# Side-chain replacements in a nanobody against a LysR family protein

The target was a LysR family substrate-binding domain-containing protein from Actinomycetes.

Target sequence: MDLVIRTGWTAHNITELLAGRLDAAFVRPPLDDAGLEFRHIAREELLVAVPADHPLARERRLTRGRIAAEPVILWPRENAPGMHDLISRQLWPDGGPRIVREEPDDEQLLLSVAAGTGIAPVPEGRARALRIPGVRLKRVTAPMPTVDLALAHPSANAAPALGGLLSLVDALAGP

Starting nanobody, numbered sequentially along the chain: DVQLQASGGGSVQAGGSLRLSCVASQNISGFVAVGWYRQVPGSQRERVALIVVYVKLYAGSVEGRFTISRDNAKNSIYLQMNNLKPEDSAVYYCRAFVRRDYWGQGTQVTVSS

Backbone model:
């Protein structure tokens, strides 16, 4: 039997898993875990997307002070509250980001960056997969900001075909 | 059903390179996970490299030497293997997950000392 799997927003995916409409979902911890089990997949470096013609695009690495001076584009907090707060603590430890726009769609978020609306944090793998023209991806100075990726599934009544997916995503040894 | 055709294996001297290819019978843009596994006779199949969603993961023994990639336009998954060692000799299988598991038929890689 085929699994129903989703890669969308963490808050929506949690609701669908608990309702039995999904067998598994990819999520970004931290999050409430009542009724769910999690498998760690990866810890991913968080990059900062800047407009390609922005002075920050020429920097080797961005300091948090330089990041704090810029207008920021983020997703609505309710889509992934834990990840939103974790990113904010790591990149804007002194007072939080100056959010000038909320975009729930990460492609549209990066297009807004390309248009010069602001900068945005983005997981490295997603940003490189999207390959939005007019954006430069910048690393941040130590401590390196990170987000996690995990696979979530219900604790009870796990679908029989789930074992194949779990065996595939089981973490490789070592950090 | 998705069919996976692996190729690119062969014999090579230690320190050499090979590039494995895996061609899918349908568009791979919707694949949740793709990867390469390897097996020597009498051993369990082991994970070598995965792309899960968009995150690349490697076995410790191949990290820094192997690179996994995918090309959606060619419906292909690749494994670039550099600085090969005799212990890399195995049958290499590609694997894909969309709604269930699919496996390629395997391609032999032999590395001479």
């Amino acid at each position: 039997m085929d699994l129903v799997i989703r890669t969308g927003w963490t808050a929506h995916n949690i609701t669908e898993l608990l309702a039995g409409r999904l067998d598994a979902a990819f999520v970004r911890p931290p999050l409430d875990d009542a009724g769910l089990e999690f498998r760690h997949i990866a810890r991913e470096e968080l990059l900062v997307a800047v407009p390609a013609d922005h002075p920050l695009a020429r920097e080797r690495r961005l300091t948090r002070g330089r990041i704090a001076a810029e207008p920021v584009i983020l997703w609505p907090r309710e889509n992934a509250p834990g990840m939103h707060d974790l990113i904010s603590r790591q990149l804007w430890p002194d007072g939080g980001p100056r959010i000038v726009r909320e975009e729930p769609d990460d492609e549209q978020l990066l297009l807004s960056v390309a248009a010069g609306t602001g900068i945005a944090p983005v997981p490295e793998g997603r940003a490189r997969a999207l390959r939005i023209p007019g954006v430069r991806l910048k690393r941040v100075t130590a401590p390196m900001p990170t987000v996690d990726l995990a696979l979530a599934h219900p604790s009870a009544n796990a679908a029989p075909a789930l074992g194949g997916l779990l065996s595939l995503v089981d973490a490789l040894a070592g950090p | 059903d998705v069919q996976l055709q692996a190729s690119g294996g062969g014999s090579v001297q230690a320190g050499g390179s090979l590039r494995l290819s895996c061609v899918a019978s349908q568009n791979i843009s919707g694949f949740v996970a793709v990867g390469w596994y390897r097996q020597v006779p009498g051993s369990q199949r082991e994970r070598v490299a995965l792309i899960v969603v968009y995150v690349k993961l490697y076995a410790g023994s191949v990290e820094g030497r192997f690179t996994i990639s995918r090309d959606n336009a060619k419906n292909s998954i690749y494994l670039q293997m550099n600085n090969l060692k005799p212990e890399d000799s195995a049958v290499y299988y590609c694997r894909a997950f969309v709604r269930r598991d699919y496996w390629g038929q395997g391609t032999q890689v032999t590395v001479s000392s």

All structures and effects on binding came from computational prediction and were not measured.

## Aspartate in place of Tyr54

The starting nanobody, serving as the first template, received aspartate in place of Tyr54 in CDR2. The tyrosine had rested against the target's Gly125 and Arg126 and formed a hydrogen bond with its Arg28.

The modelled interaction got stronger, and this variant became the template. Asp54 lay along the target helix at Gly125, Arg126 and Ala129, making a salt bridge with Arg126. In this setting, pairing opposite charges probably outweighed the lost hydrogen bond.

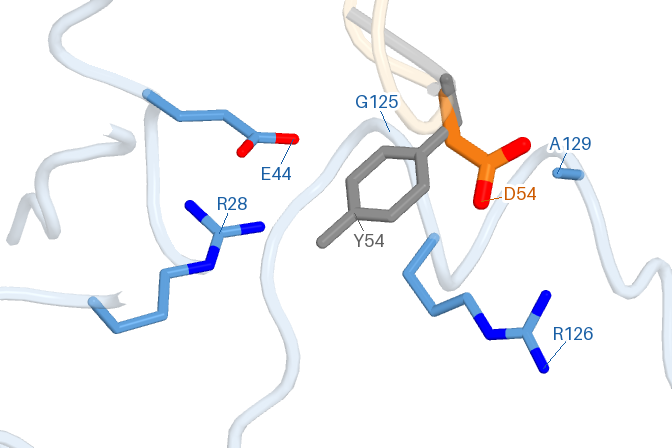
Aspartate (orange) in place of Tyr54 (gray), with target residues Arg28, Glu44, Gly125, Arg126 and Ala129 in blue. Only one of the repeated predictions is pictured each time, with dashes for its possible hydrogen bonds; the text goes by what most predictions agree on, which may be fewer bonds.

## Threonine in place of Asp101

This variant carried threonine in place of Asp101, a CDR3 residue that only grazed the target's Gly164.

It ranked about level with the template, which was kept. Thr101 made no lasting contact, and the binder's Arg47 lost a hydrogen bond to the backbone of target Ala171. The negative charge at this peripheral position apparently mattered little.

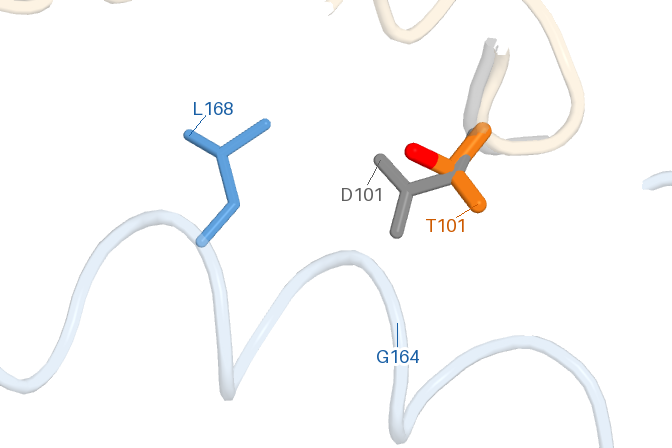
Threonine in place of Asp101, with target residues Gly164 and Leu168.

## Isoleucine in place of Val52, arginine in place of Asp101

Isoleucine in place of Val52 was combined with arginine in place of Asp101. The CDR2 valine had nestled against the target's strand residues Phe26 and Ile41, while the aspartate had brushed its Gly164.

The pair scored below the template and was dropped. The nanobody could not be placed reliably, leaving no new contacts to interpret. Crowding by the larger isoleucine and the charge reversal were both possible causes.

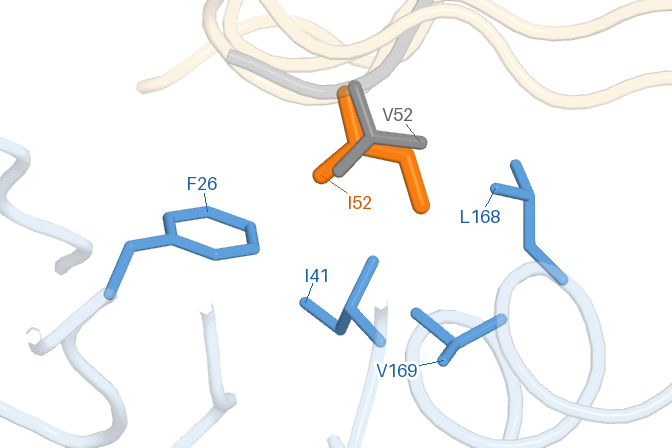
Isoleucine in place of Val52, with target residues Phe26, Ile41, Leu168 and Val169.

## Glutamate in place of Arg95, isoleucine in place of Phe97

CDR3 received glutamate in place of Arg95 and isoleucine in place of Phe97. The arginine had touched target Leu168 and hydrogen-bonded to the target's Ser167 and Gly164 backbone. The phenylalanine had sat among target Leu3, Ile5, Gly164 and Leu165.

These replacements were predicted to destabilize the complex and were not kept. Glu95 retained only target Leu168, and Ile97 only target Leu165. The nanobody shifted, with losses that included its Arg99 contact with target Asp2. The missing hydrogen bonds, the missing ring or both may have loosened the fit.

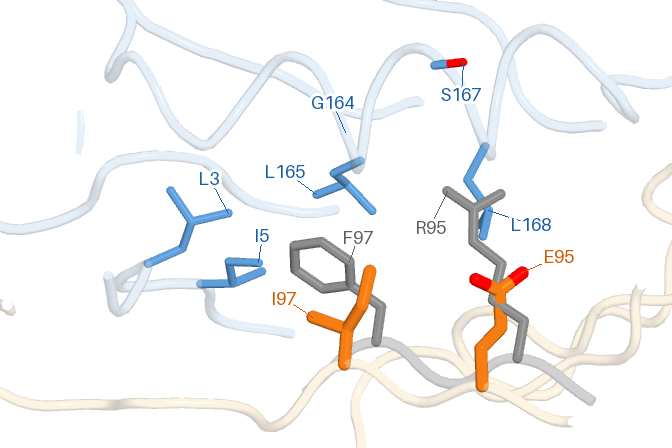
Glutamate in place of Arg95 and isoleucine in place of Phe97, with target residues Leu3, Ile5, Gly164, Leu165, Ser167 and Leu168.

## Glutamate in place of Leu50, tyrosine in place of Arg99

Glutamate in place of Leu50 came with tyrosine in place of Arg99. The CDR2 leucine had leaned on target Leu168 and Leu172. The CDR3 arginine had contacted target Asp2, and its backbone had hydrogen-bonded to that of target Leu3.

The variant ranked lower and was set aside, with no trustworthy bound arrangement. Burying a carboxylate against leucines is generally costly and may have contributed, but its effect could not be separated from the tyrosine's.

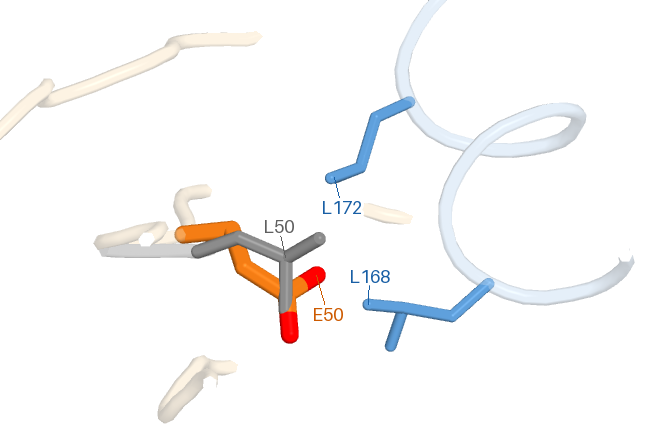
Glutamate in place of Leu50, with target residues Leu168 and Leu172.

## Methionine in place of Arg99

Here the only replacement was methionine in place of Arg99, which lay against target Asp2 and shared a backbone hydrogen bond with target Leu3.

The modelled interaction weakened, so arginine stayed. Met99 preserved both contacts, which therefore did not explain the result. A plausible reason was the loss of positive charge beside the target's acidic Asp2.

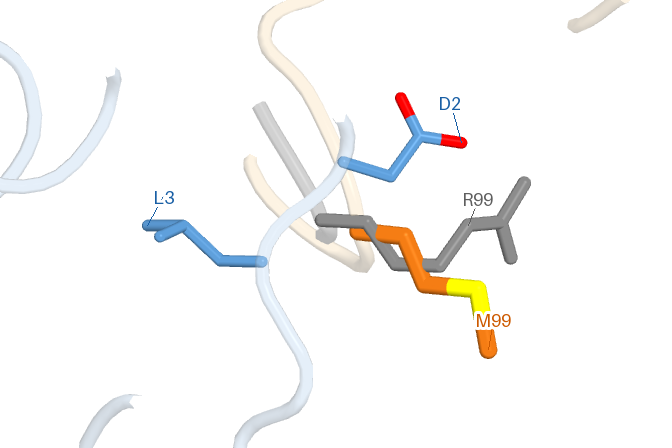
Methionine in place of Arg99, with target residues Asp2 and Leu3.

## Aspartate in place of Val53, phenylalanine in place of Asp54

CDR2 took aspartate in place of Val53 and phenylalanine in place of Asp54. The valine had touched target Thr7 and Phe26, and Asp54 had supplied the salt bridge to target Arg126.

This combination scored below the template and was discarded. Asp53 kept target Phe26 but lost Thr7, while Phe54 covered target Gly125, Arg126 and Ala129 without a salt bridge. The negative charge had in effect moved from a basic partner to a nonpolar one, probably a poor trade.

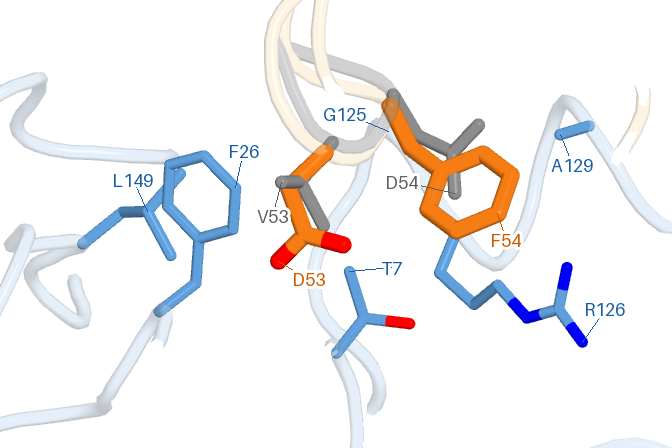
Aspartate in place of Val53 and phenylalanine in place of Asp54, with target residues including Thr7, Phe26 and Arg126.

## Alanine in place of Leu50

Alanine in place of Leu50 shortened the CDR2 side chain that met Leu168 and Leu172 on the target's C-terminal helix.

The replacement was predicted to stabilize the complex and entered the template. Ala50 had no persistent contact, but its surroundings rearranged. The binder's Arg47 hydrogen-bonded to the target backbone at Leu168 and Asp170 instead of Ala171, its Val52 reached target Val169, and its Leu57 left target Leu172. Removing bulk may have let the helix settle more comfortably against the nanobody.

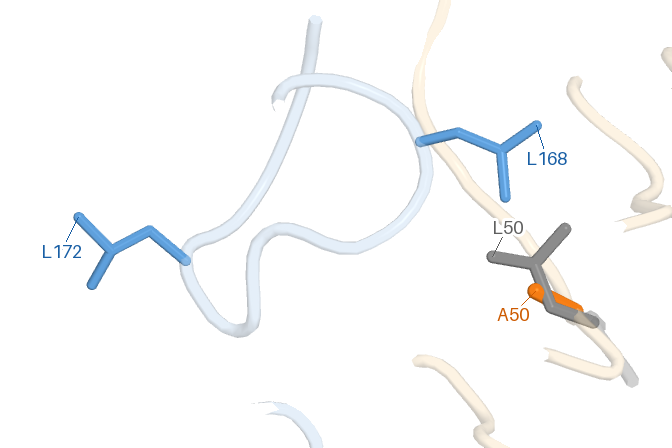
Alanine in place of Leu50, with target residues Leu168 and Leu172.

## Aspartate in place of Val53, glycine in place of Asp54

Aspartate in place of Val53 was now paired with glycine in place of Asp54. In the template, Val53 touched target Phe26 and Asp54 was salt-bridged to target Arg126.

The variant ranked far lower and was rejected. Its position on the target was too uncertain to read. A charge facing an aromatic ring, a missing salt bridge and a more flexible loop could each have contributed.

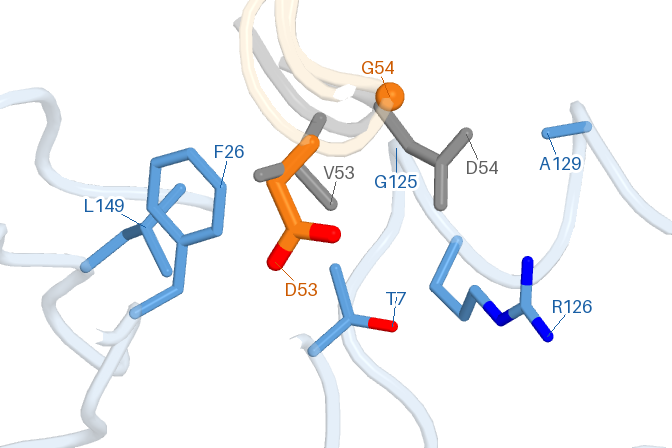
Aspartate in place of Val53 and glycine in place of Asp54, with target residues including Phe26, Gly125 and Arg126.

## Glycine in place of Val98

Glycine in place of Val98 removed a CDR3 side chain at a position in only glancing contact with target Ile5.

The modelled interaction became much stronger, making this the new template. Gly98 still only skimmed Ile5, but in the binder's framework, Tyr37 gained contact with target Leu168 and Arg47 with target Ala173. Glycine permits backbone angles that valine resists, so the benefit may have come indirectly from a more relaxed loop.

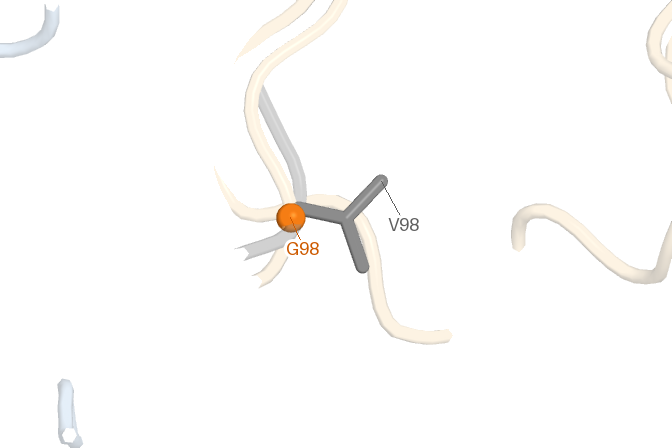
Glycine in place of Val98, with no target residue near enough to be drawn.

## Tyrosine in place of Phe97

Tyrosine in place of Phe97 added a hydroxyl to the CDR3 ring lodged among target Leu3, Ile5, Gly164 and Leu165.

It scored below the template, and phenylalanine was retained. Tyr97 kept those neighbours and added a hydrogen bond to the backbone of target Ala161. Although some contacts appeared elsewhere, the newly gained framework contacts vanished, as did the one between binder Val32 and target Ile5. Fitting a hydroxyl into this largely nonpolar site probably cost more than the bond returned.

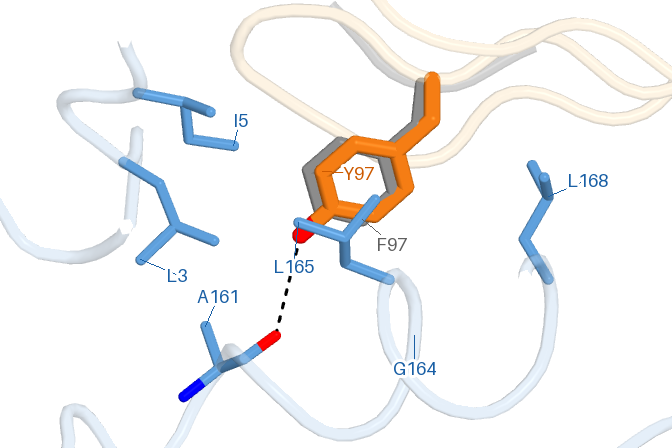
Tyrosine in place of Phe97, with target residues including Leu3, Ile5, Ala161 and Leu165.

## Phenylalanine in place of Val53

This variant had phenylalanine in place of Val53, the CDR2 residue resting on target Phe26.

It ranked lower and was not carried forward. Phe53 reached target Thr7, Phe26 and Leu149, yet binder Tyr37 parted from target Leu168 and binder Arg47 from target Ala173. The larger ring may have gained local contact at the expense of the overall fit.

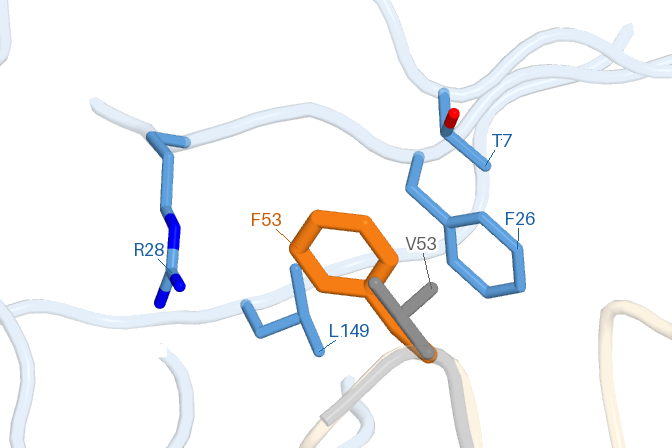
Phenylalanine in place of Val53, with target residues Thr7, Phe26, Arg28 and Leu149.

## Isoleucine in place of Val34, leucine in place of Ala96

Isoleucine in place of Val34 in CDR1 accompanied leucine in place of Ala96 in CDR3. Both original residues had scarcely reached target Leu168.

The pair was predicted to destabilize the complex greatly, so the template stood. Neither new residue engaged the target consistently. The binder's Arg47 lost its hydrogen bonds to the target backbone at Leu168 and Asp170 and lay against Ala171 and Leu172 instead. Added bulk within the nanobody may have distorted its binding face.

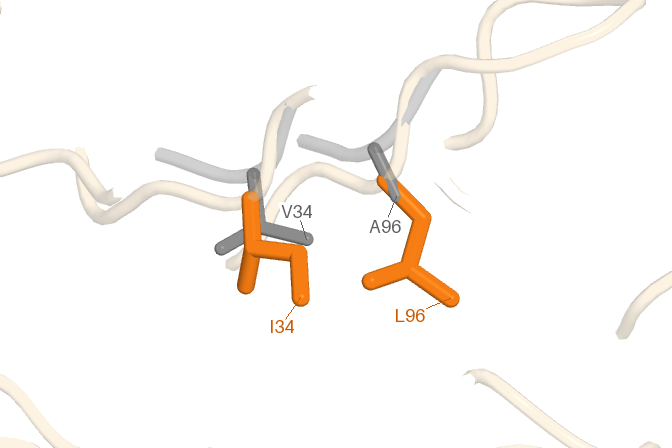
Isoleucine in place of Val34 and leucine in place of Ala96, with no target residue close enough to show.

## Phenylalanine in place of Asp54

Phenylalanine in place of Asp54 was next made alone. The aspartate had contacted target Gly125, Arg126 and Ala129, pairing its charge with the arginine.

The modelled interaction got weaker, and aspartate remained. Phe54 touched the same residues but lacked the salt bridge, suggesting that nonpolar contact could not substitute for a polar interaction here.

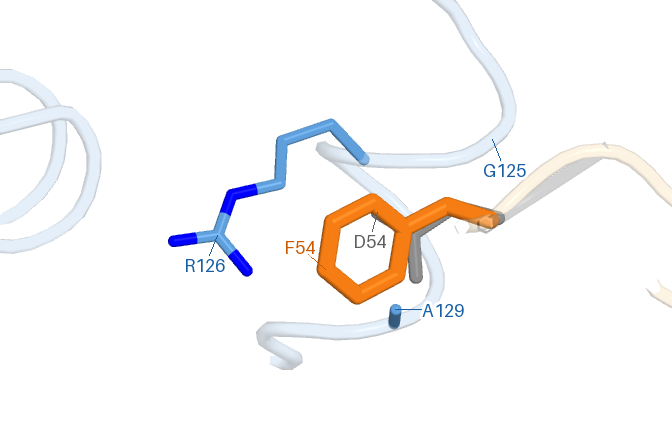
Phenylalanine in place of Asp54, with target residues Gly125, Arg126 and Ala129.

## Arginine in place of Phe97

CDR3 received arginine in place of Phe97, whose ring was surrounded by target Leu3, Ile5, Gly164 and Leu165.

This variant scored far below the template and was dropped. No dependable model of the complex emerged. The hydrophobic site probably could not compensate for stripping water from a charged side chain.

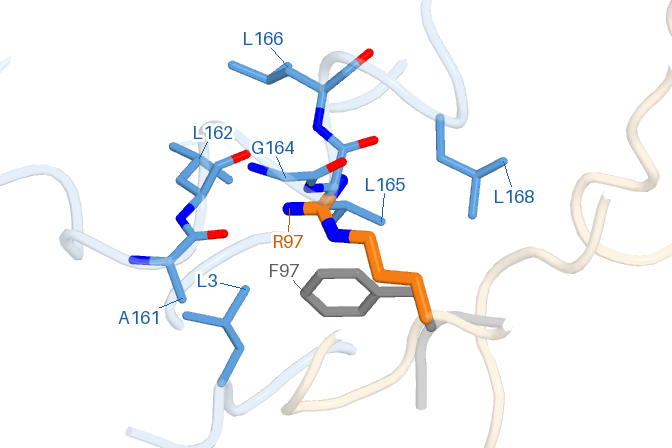
Arginine in place of Phe97, laid onto the template's pose, with target residues including Leu3, Gly164, Leu165 and Leu168.

## Serine in place of Gly30, leucine in place of Ala96

Serine in place of Gly30 in CDR1 was combined with leucine in place of Ala96. The glycine had no regular target partner, and the alanine only brushed target Leu168.

The variant ranked higher, and both replacements joined the template. Neither new residue held a contact with the target. The binder's Arg47 exchanged its bonds to the target backbone for a hydrogen bond to Ser167 and contacts with Leu168 and Ala171, while binder Ala33 left target Leu168. The gain was presumably indirect and could not be assigned to either replacement. Since Leu96 was acceptable here, its earlier setback probably involved Ile34, alone or in combination with it.

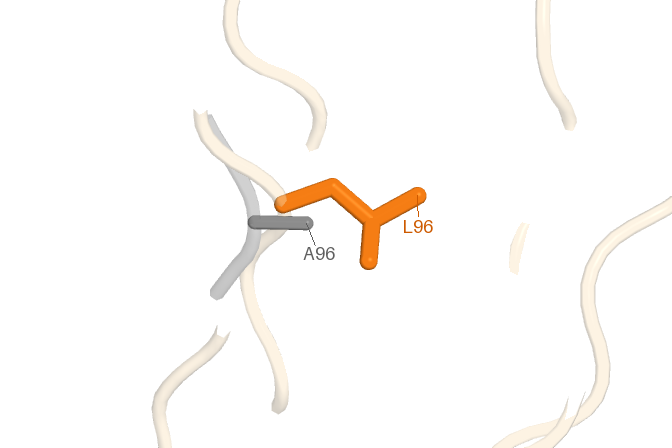
Leucine in place of Ala96, with no target residue within drawing range.

## Tyrosine in place of Asp54

Tyrosine in place of Asp54 restored the starting residue at the position salt-bridged to target Arg126.

The modelled interaction was essentially unchanged, so the template kept aspartate. Tyr54 hydrogen-bonded to target Arg28 and Glu44 and lay against Glu44, Gly125 and Arg126. The binder's Val55 moved from target Leu149 to Ile41 and Ala42. These interactions may have offset the lost salt bridge. Tyrosine had ranked below aspartate in the starting nanobody, so its value seemed to depend on the rest of the design.

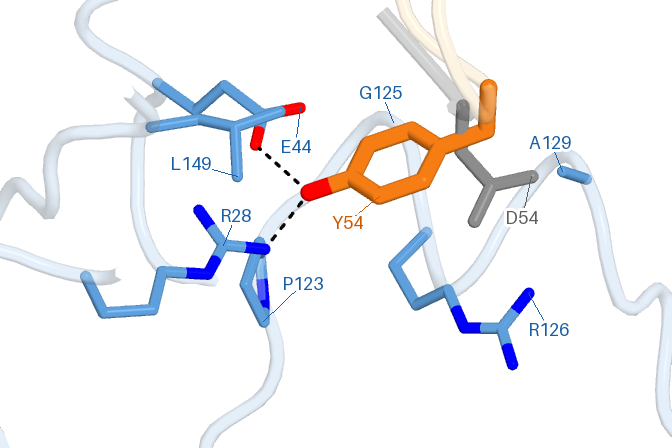
Tyrosine in place of Asp54, with target residues including Arg28, Glu44, Gly125 and Arg126.

## The resulting nanobody

The best design overall carried Ser30, Ala50, Asp54, Leu96 and Gly98. It ranked far higher than the starting nanobody, and its interface was predicted with confidence.

Final sequence: DVQLQASGGGSVQAGGSLRLSCVASQNISSFVAVGWYRQVPGSQRERVAAIVVDVKLYAGSVEGRFTISRDNAKNSIYLQMNNLKPEDSAVYYCRLFGRRDYWGQGTQVTVSS

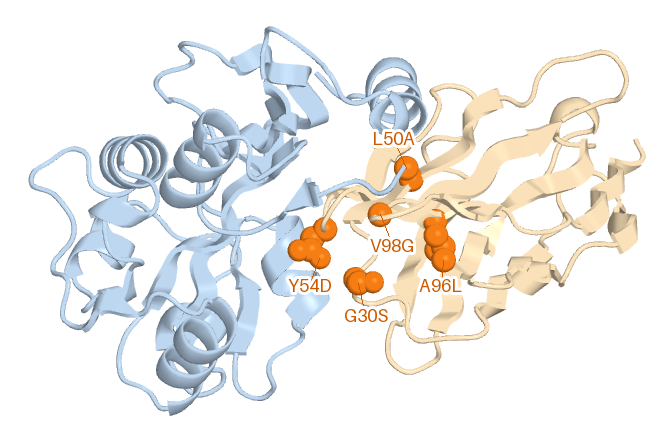
The final complex, with the target in pale blue, the nanobody in pale orange and the side chains that differ from the start as orange spheres.

## What this target wants from a binder

The predictions favored a hydrophobic centre. In the final model, binder Phe97 sat against target Gly164, Leu165 and Leu168, while binder Val32, Val52 and Val53 gathered around target Phe26. The binder's Tyr37, Arg47, Ala50 and Leu57 lined the target's C-terminal helix.

Around that centre, they favored matched polar partners. Binder position 54 did best with aspartate facing target Arg126 or, in the final background, a hydrogen-bonding tyrosine. Arginine was preferred at binder position 99, which together with Arg100 ended up salt-bridged to target Asp2. Small residues were favored at binder positions 50 and 98, apparently for the fit they allowed elsewhere.

The predictions argued against a hydroxyl or positive charge at binder position 97, a bulky ring at 53, and nonpolar replacements at 54 or 99. Acidic residues at 50, 53 or 95 and isoleucine at 34, 52 or 97 also appeared in lower-ranking variants, though only alongside other replacements. Extra local contacts were not favored when they came with the loss of framework contacts at the target's C-terminal end.